# Designing a nanobody against a cupin domain-containing protein

The target is a cupin domain-containing protein from Nocardioides pantholopis.

Target sequence: MDPLLSAQLLADLPPVEVAPGVVRRSLFSSDRLTAWVIDFEPGSRWPEVDHHGEEERYFVLSGELIEDGQRIPAGSYVRWAAGSSHQPSSEVGARILGHNVVGPHS

Starting nanobody, numbered sequentially along the chain: QVQLVETGGGSVQAGDSLTLSCAASERIPNPPNMGWYRQVPGKEREPVAALFTSSGTTNYADSVEGRFTISRDNAKNTMYLRMSSLKPEDTAVYYCAAIVAYSLSDVYQYWGQGTQVTVSS

In silico complex, binder last:
Amino acid sequence: MDPLLSAQLLADLPPVEVAPGVVRRSLFSSDRLTAWVIDFEPGSRWPEVDHHGEEERYFVLSGELIEDGQRIPAGSYVRWAAGSSHQPSSEVGARILGHNVVGPHS
Amino acid sequence: QVQLVETGGGSVQAGDSLTLSCAASERIPNPPNMGWYRQVPGKEREPVAALFTSSGTTNYADSVEGRFTISRDNAKNTMYLRMSSLKPEDTAVYYCAAIVAYSLSDVYQYWGQGTQVTVSS
Repeated sequence: MDPLLSAQLLADLPPVEVAPGVVRRSLFSSDRLTAWVIDFEPGSRWPEVDHHGEEERYFVLSGELIEDGQRIPAGSYVRWAAGSSHQPSSEVGARILGHNVVGPHS
Repeated sequence: QVQLVETGGGSVQAGDSLTLSCAASERIPNPPNMGWYRQVPGKEREPVAALFTSSGTTNYADSVEGRFTISRDNAKNTMYLRMSSLKPEDTAVYYCAAIVAYSLSDVYQYWGQGTQVTVSS
């Protein structure tokens, strides 16, 4: 049994530009969990309100994210309840590492 | 489940115009990024034009700027690429693509099957 399942260099993962200055990279995707990294250039915004059925969590790795008018600096770990909505943006730029967890009884 | 279908390709002479259409098999509710790519056999697929629907921003490859125009009919969920002043170098298979972002976790990229454009001197 090989305990190491994967090791991924972020720069090698396919970038997907979802809006001007907003690039998403998928880290892992299964029917129970998704994991991703999103980069926001200064002045950028996720293109629409994010509606998510599962609990969403992310760590602000660099810069500063804006959510509901609140500034969330690097070093913050943020949790959004299942079924909630938000639209993240950044004035100064940000990188966030996040995941959404699918519950067994969702 | 969503399928994109390109139409409008064909053979034309240098200097002619063509308009490509890209229609979805079903309604795509929130396609924040739509675009056109092209591929010459033996080479990698390259971006041609992009439309970011929330801002209305358009981007073009340097080789087509001023000659090609991307546009969208929101009511018909159809994207267009109007190509004017065509050159033999524009000969390629043209693909439409759409990125749909339902959430930070649900981001999908859809591709069409491609349509051939051939420009003769």

All structures and binding outcomes here are computed predictions, and none has been tested by experiment.

1. With L to N at position 104 and S to T at position 105, both in CDR3, the binder is predicted to grip the target far worse. The original L104 nestles among the target's W36, I38, W46 and P88, a largely hydrophobic pocket that probably suits polar asparagine poorly. The variant cannot be placed reliably, so the starting sequence remains the working design.

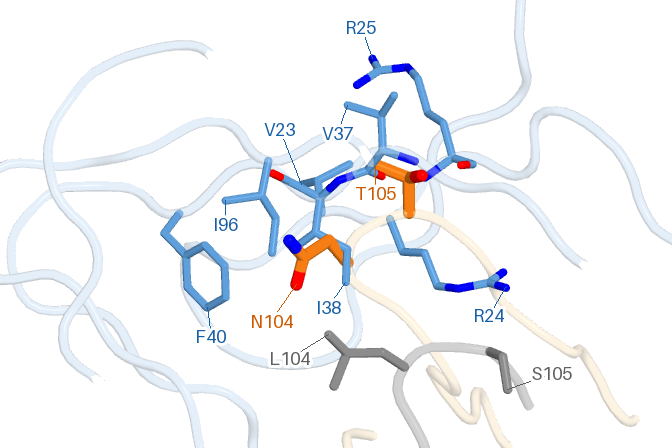
L104N and S105T overlaid on the earlier pose near target R24, I38 and I96, with old side chains gray, new ones orange and target residues blue. The close-ups each come from a single predicted structure, whose polar contacts are dashed; the text goes by what most predictions agree on, which may be fewer bonds.

2. The predicted effect of N to D at position 33 (CDR1) and S to R at position 105 is strongly negative. N33 hydrogen-bonds to the backbone of target E17, and S105's backbone to target R24. Each mutation may bring like charges together, though no dependable pose confirms this.

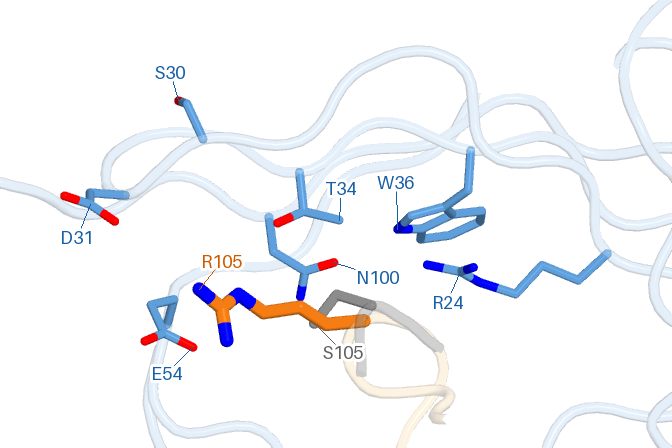
S105R with target R24, T34, E54 and N100.

3. With I to Y at position 99 and A to F at position 101, predicted affinity is far lower than the working design's. These CDR3 residues rest against target V16 and W46, respectively. Aromatic rings may crowd that surface, but the variant's placement is uncertain.

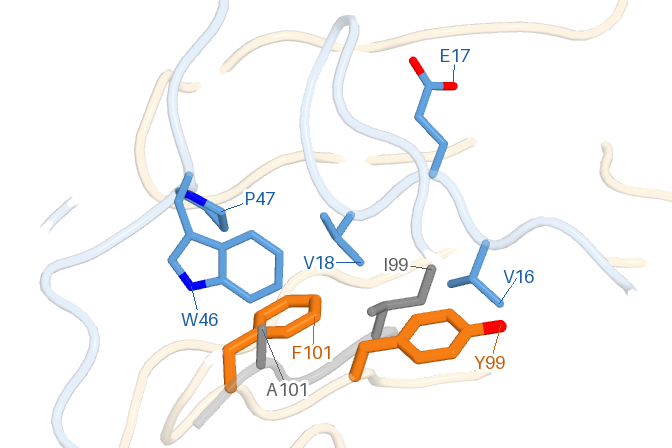
I99Y and A101F with target V16, V18 and W46.

4. With F to L at position 52 (CDR2) and V to W at position 107 (CDR3), the binder is expected to bind much less tightly. F52 covers target E17 through P20, while V107 touches target R24 and W46. No credible complex emerges, suggesting that shape matters as well as hydrophobicity.

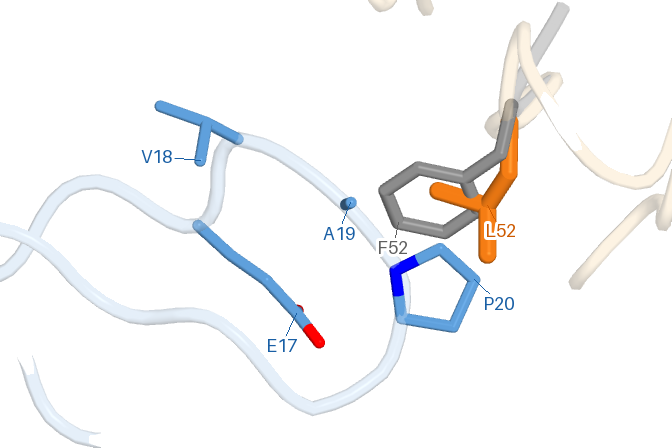
F52L overlaid on the earlier pose beside target E17 through P20.

5. With D to E at position 106 and V to A at position 107, the modelled grip is worse. D106 only grazes target R24 and its replacement keeps the charge. Trimming V107's contact with target R24 and W46 is the likelier cause, although the new pose is unreliable.

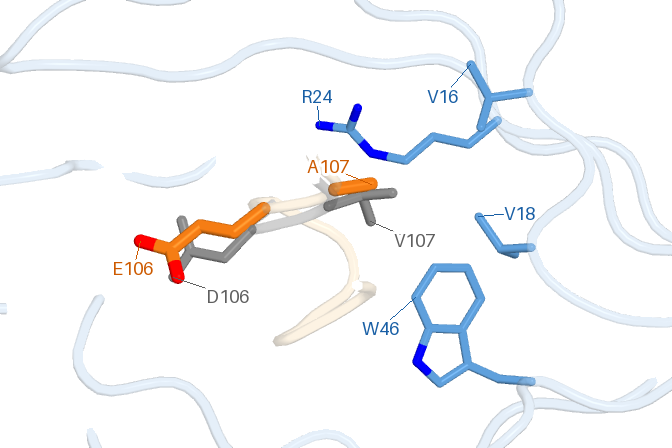
D106E and V107A with target V18, R24 and W46.

6. The computed effect of T to S at position 57 (CDR2) and V to S at position 107 is strongly negative, leaving no well-defined pose. Both mutations remove nonpolar surface, plausibly needed where T57 meets target P20 and V107 meets target W46.

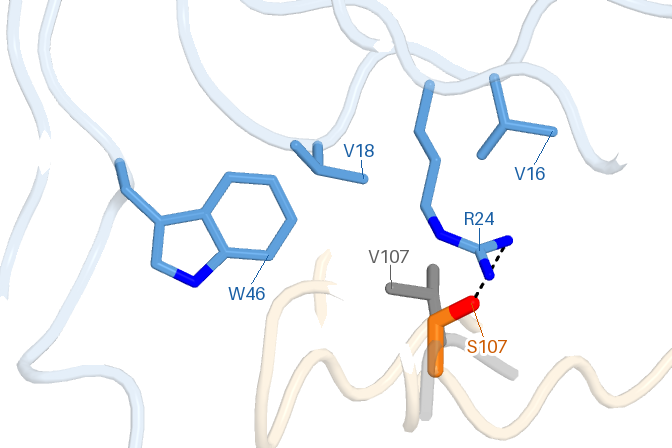
V107S with target V18, R24 and W46.

7. With S to V at position 55 (CDR2) and S to M at position 105, predicted affinity is about the same. V55 sits more fully against target P20, and M105 keeps the backbone bond to target R24 while reaching target E54. However, binder S103 loses contact with target H52. Gains and losses may cancel, and the working design is unchanged.

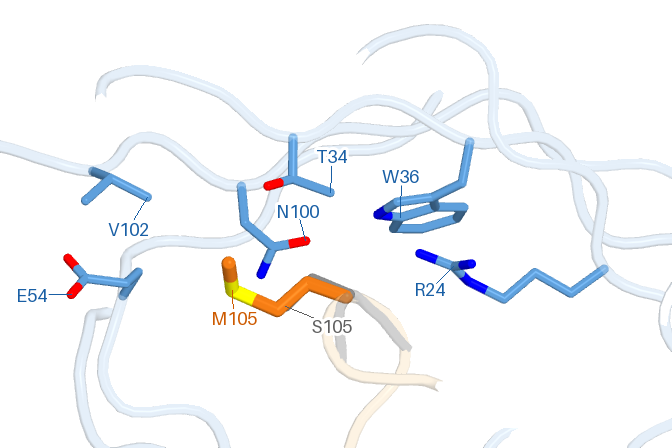
S105M with target R24, T34, E54 and N100.

8. With S to H at position 54 (CDR2) and Y to R at position 102 (CDR3), the binder is expected to bind more tightly. Where serine only brushes target P47, histidine lies against P47 and E48 and hydrogen-bonds to E48. R102, like the tyrosine, hardly reaches target D50 and H51, and binder S103 leaves target H52. The contacts point to histidine, though neither mutation is tested alone. Both enter the working design.

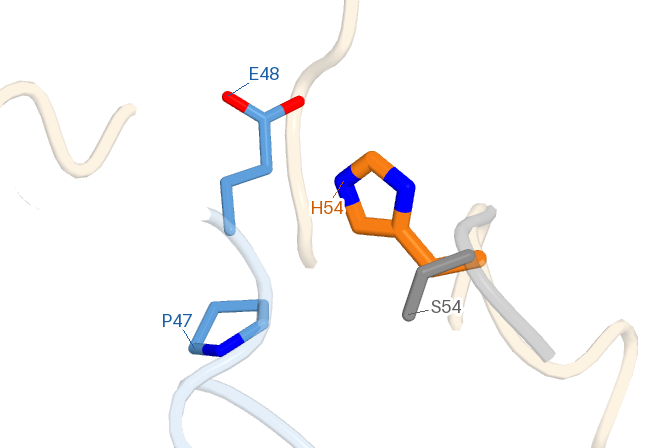
S54H with target P47 and E48.

9. With P to A at position 32 and N to A at position 33, the predicted grip is better. A32 keeps the contact with target P47, while A33 gives up the bond to target E17 and only skims E17 and V18. Binder N30 gains a hydrogen bond to target E48, perhaps because CDR1 can settle differently. Both alanines are carried forward.

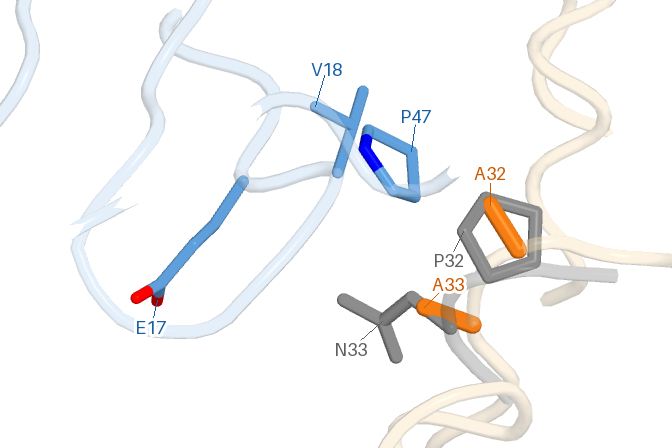
P32A and N33A with target E17, V18 and P47.

10. The predicted effect of H to N at position 54 and I to K at position 99 is strongly negative. The variant, whose pose is uncertain, removes the ring lying on target P47 and E48 and puts a charge where isoleucine meets nonpolar target V16. Either could be costly.

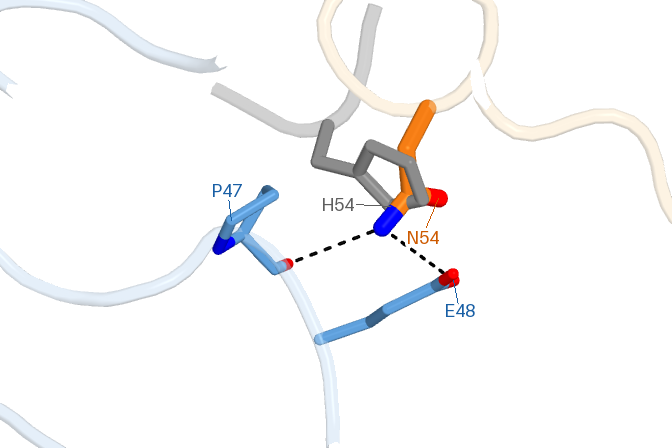
H54N with target P47 and E48.

11. With A to G at position 33 and F to E at position 52, computed affinity is far lower. A33 makes little contact, so suspicion falls on exchanging F52's broad ring for a negative charge near target E17. Glycine may also loosen CDR1, and there is no trustworthy pose to decide between these explanations.

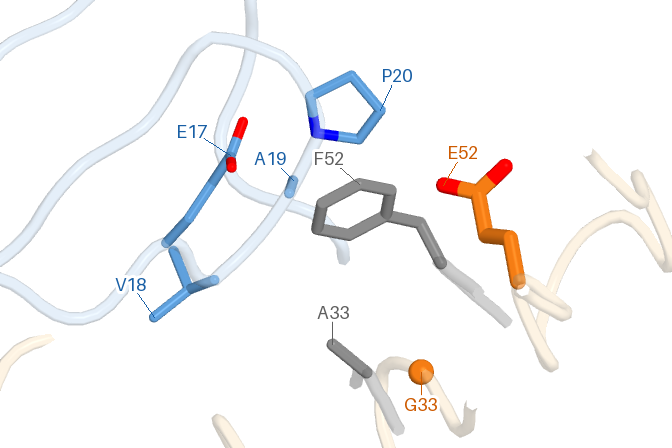
A33G and F52E with target E17 through P20.

12. With I to V at position 99 and S to G at position 105, tighter binding is expected. V99 still touches target V16. G105's backbone bonds to target T34, replacing serine's bond to R24 and contact with N100. Binder S103 regains target H52, and L104 adds target H86. Glycine's flexibility may help CDR3 seat itself, though valine could contribute. Both mutations join the working design.

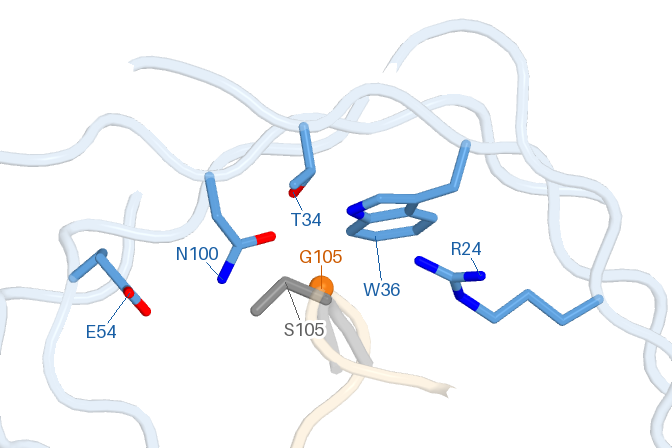
S105G with target R24, T34 and N100.

13. With A to Y at position 33 and G to Y at position 105, the modelled grip is far worse and the placement unclear. A ring at 33 may crowd target E17 and V18, while one at 105 may disturb the backbone bond to target T34. Methionine's earlier tolerance at 105 suggests that size is not the whole explanation there.

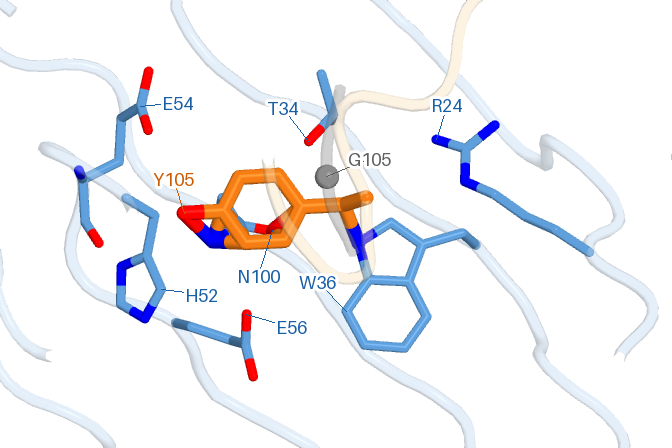
G105Y with target R24, T34, W36 and E54.

14. The predicted effect of L to I at position 104 and V to R at position 107 is strongly negative. Isoleucine branches nearer the backbone and may fit leucine's pocket poorly. Arginine brings positive charge where V107 touches target V18, R24 and W46. The model finds no convincing arrangement.

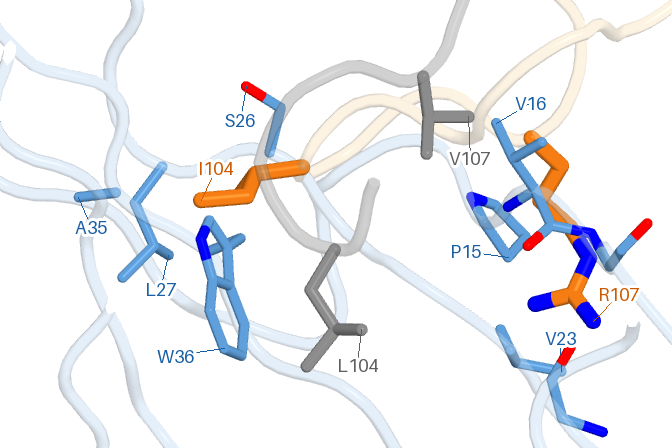
L104I and V107R overlaid on the earlier pose near target V16, V22 and W36.

15. With G to P at position 105 and V to T at position 107, predicted affinity is far lower, and the pose is again doubtful. Proline stiffens the backbone and lacks an amide hydrogen, which could disrupt bonding to target T34. Threonine keeps valine's shape but adds a hydroxyl beside nonpolar target V18 and W46.

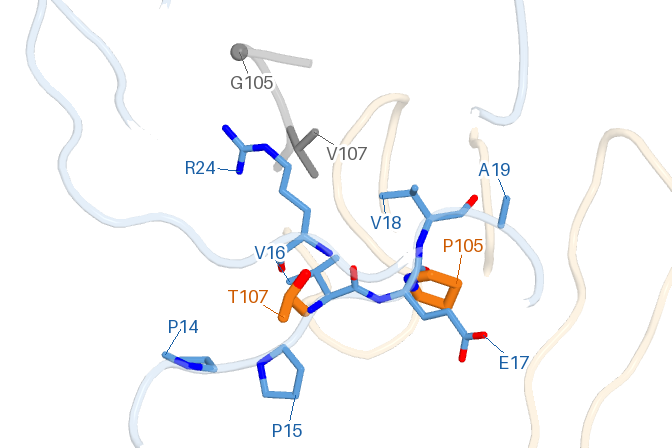
G105P and V107T overlaid on the earlier pose near target V16, V18 and R24.

16. With F to R at position 52 and R to Q at position 102, the binder is expected to bind much less tightly and has no reliable placement. R102 is peripheral to target D50 and H51. Losing F52's ring over target E17 through P20 is the likelier cause, consistent with the leucine and glutamate variants.

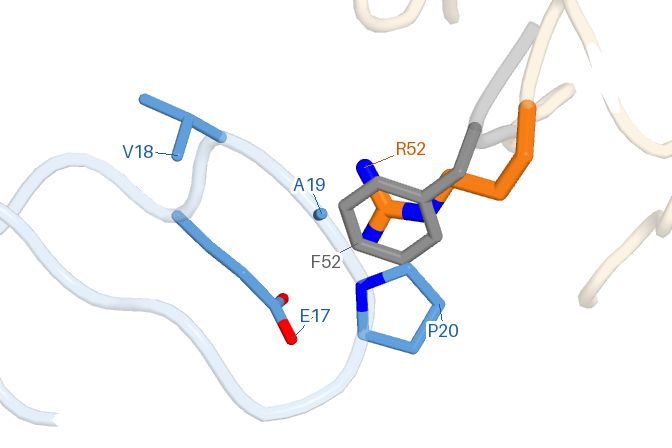
F52R with target E17 through P20.

17. With A to F at position 32 and S to R at position 103, the predicted grip is far worse. F32 extends from target P47 to V18, W46 and E48, and R103 keeps target H52 while forming a salt bridge with target E54. Binder V107, however, loses target W46. That loss may matter, but the contacts do not readily explain so large a drop.

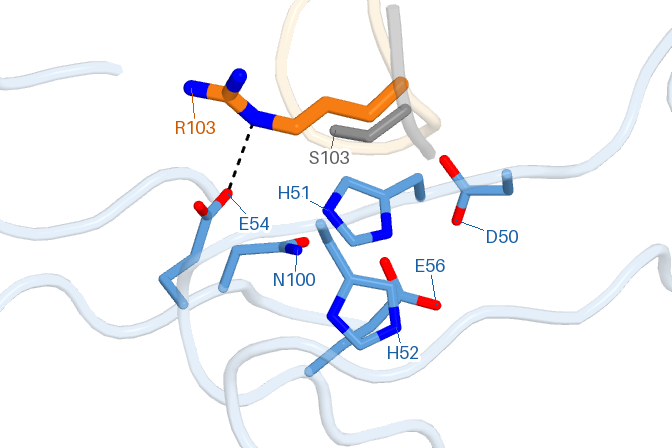
S103R with target D50, H52 and E54.

The best design is variant 12, which carries A32, A33, H54, V99, R102 and G105. It is predicted to bind far better than the starting nanobody, and its interface is modelled with confidence.

Final sequence: QVQLVETGGGSVQAGDSLTLSCAASERIPNPAAMGWYRQVPGKEREPVAALFTHSGTTNYADSVEGRFTISRDNAKNTMYLRMSSLKPEDTAVYYCAAVVARSLGDVYQYWGQGTQVTVSS

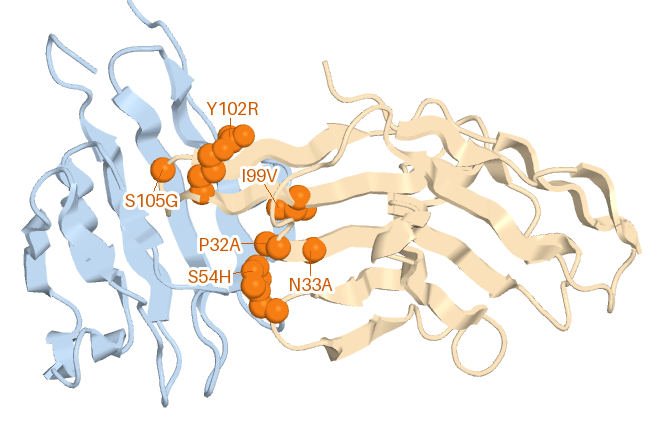
The final complex, with the target pale blue, the binder pale orange and side chains that differ from the start as orange spheres.

The predictions favor an interface centered on binder L104, which fills the pocket around target W36, I38, W46, H86 and P88 and bonds through its backbone to target R24 and D50. Beside it, they favor a small S103 against target H52 and a flexible G105 bonding to target T34. Compact nonpolar residues at binder positions 99, 101 and 107 suit target V16, V18 and, for V107, W46.

In CDR2, the predictions favor aromatic F52 across target E17 through P20, T57 against P20, and H54 against P47 and hydrogen-bonded to E48. In CDR1, they favor alanines at 32 and 33, with N30 also bonding to target E48.

They argue against replacing F52, L104 or V107, against large rings at 32, 33, 99 or 101, and against lysine at 99 or arginine at 103. At 105, variants with threonine, arginine, tyrosine or proline all fare poorly. Since every variant pairs its mutations, these preferences for individual positions remain inferences.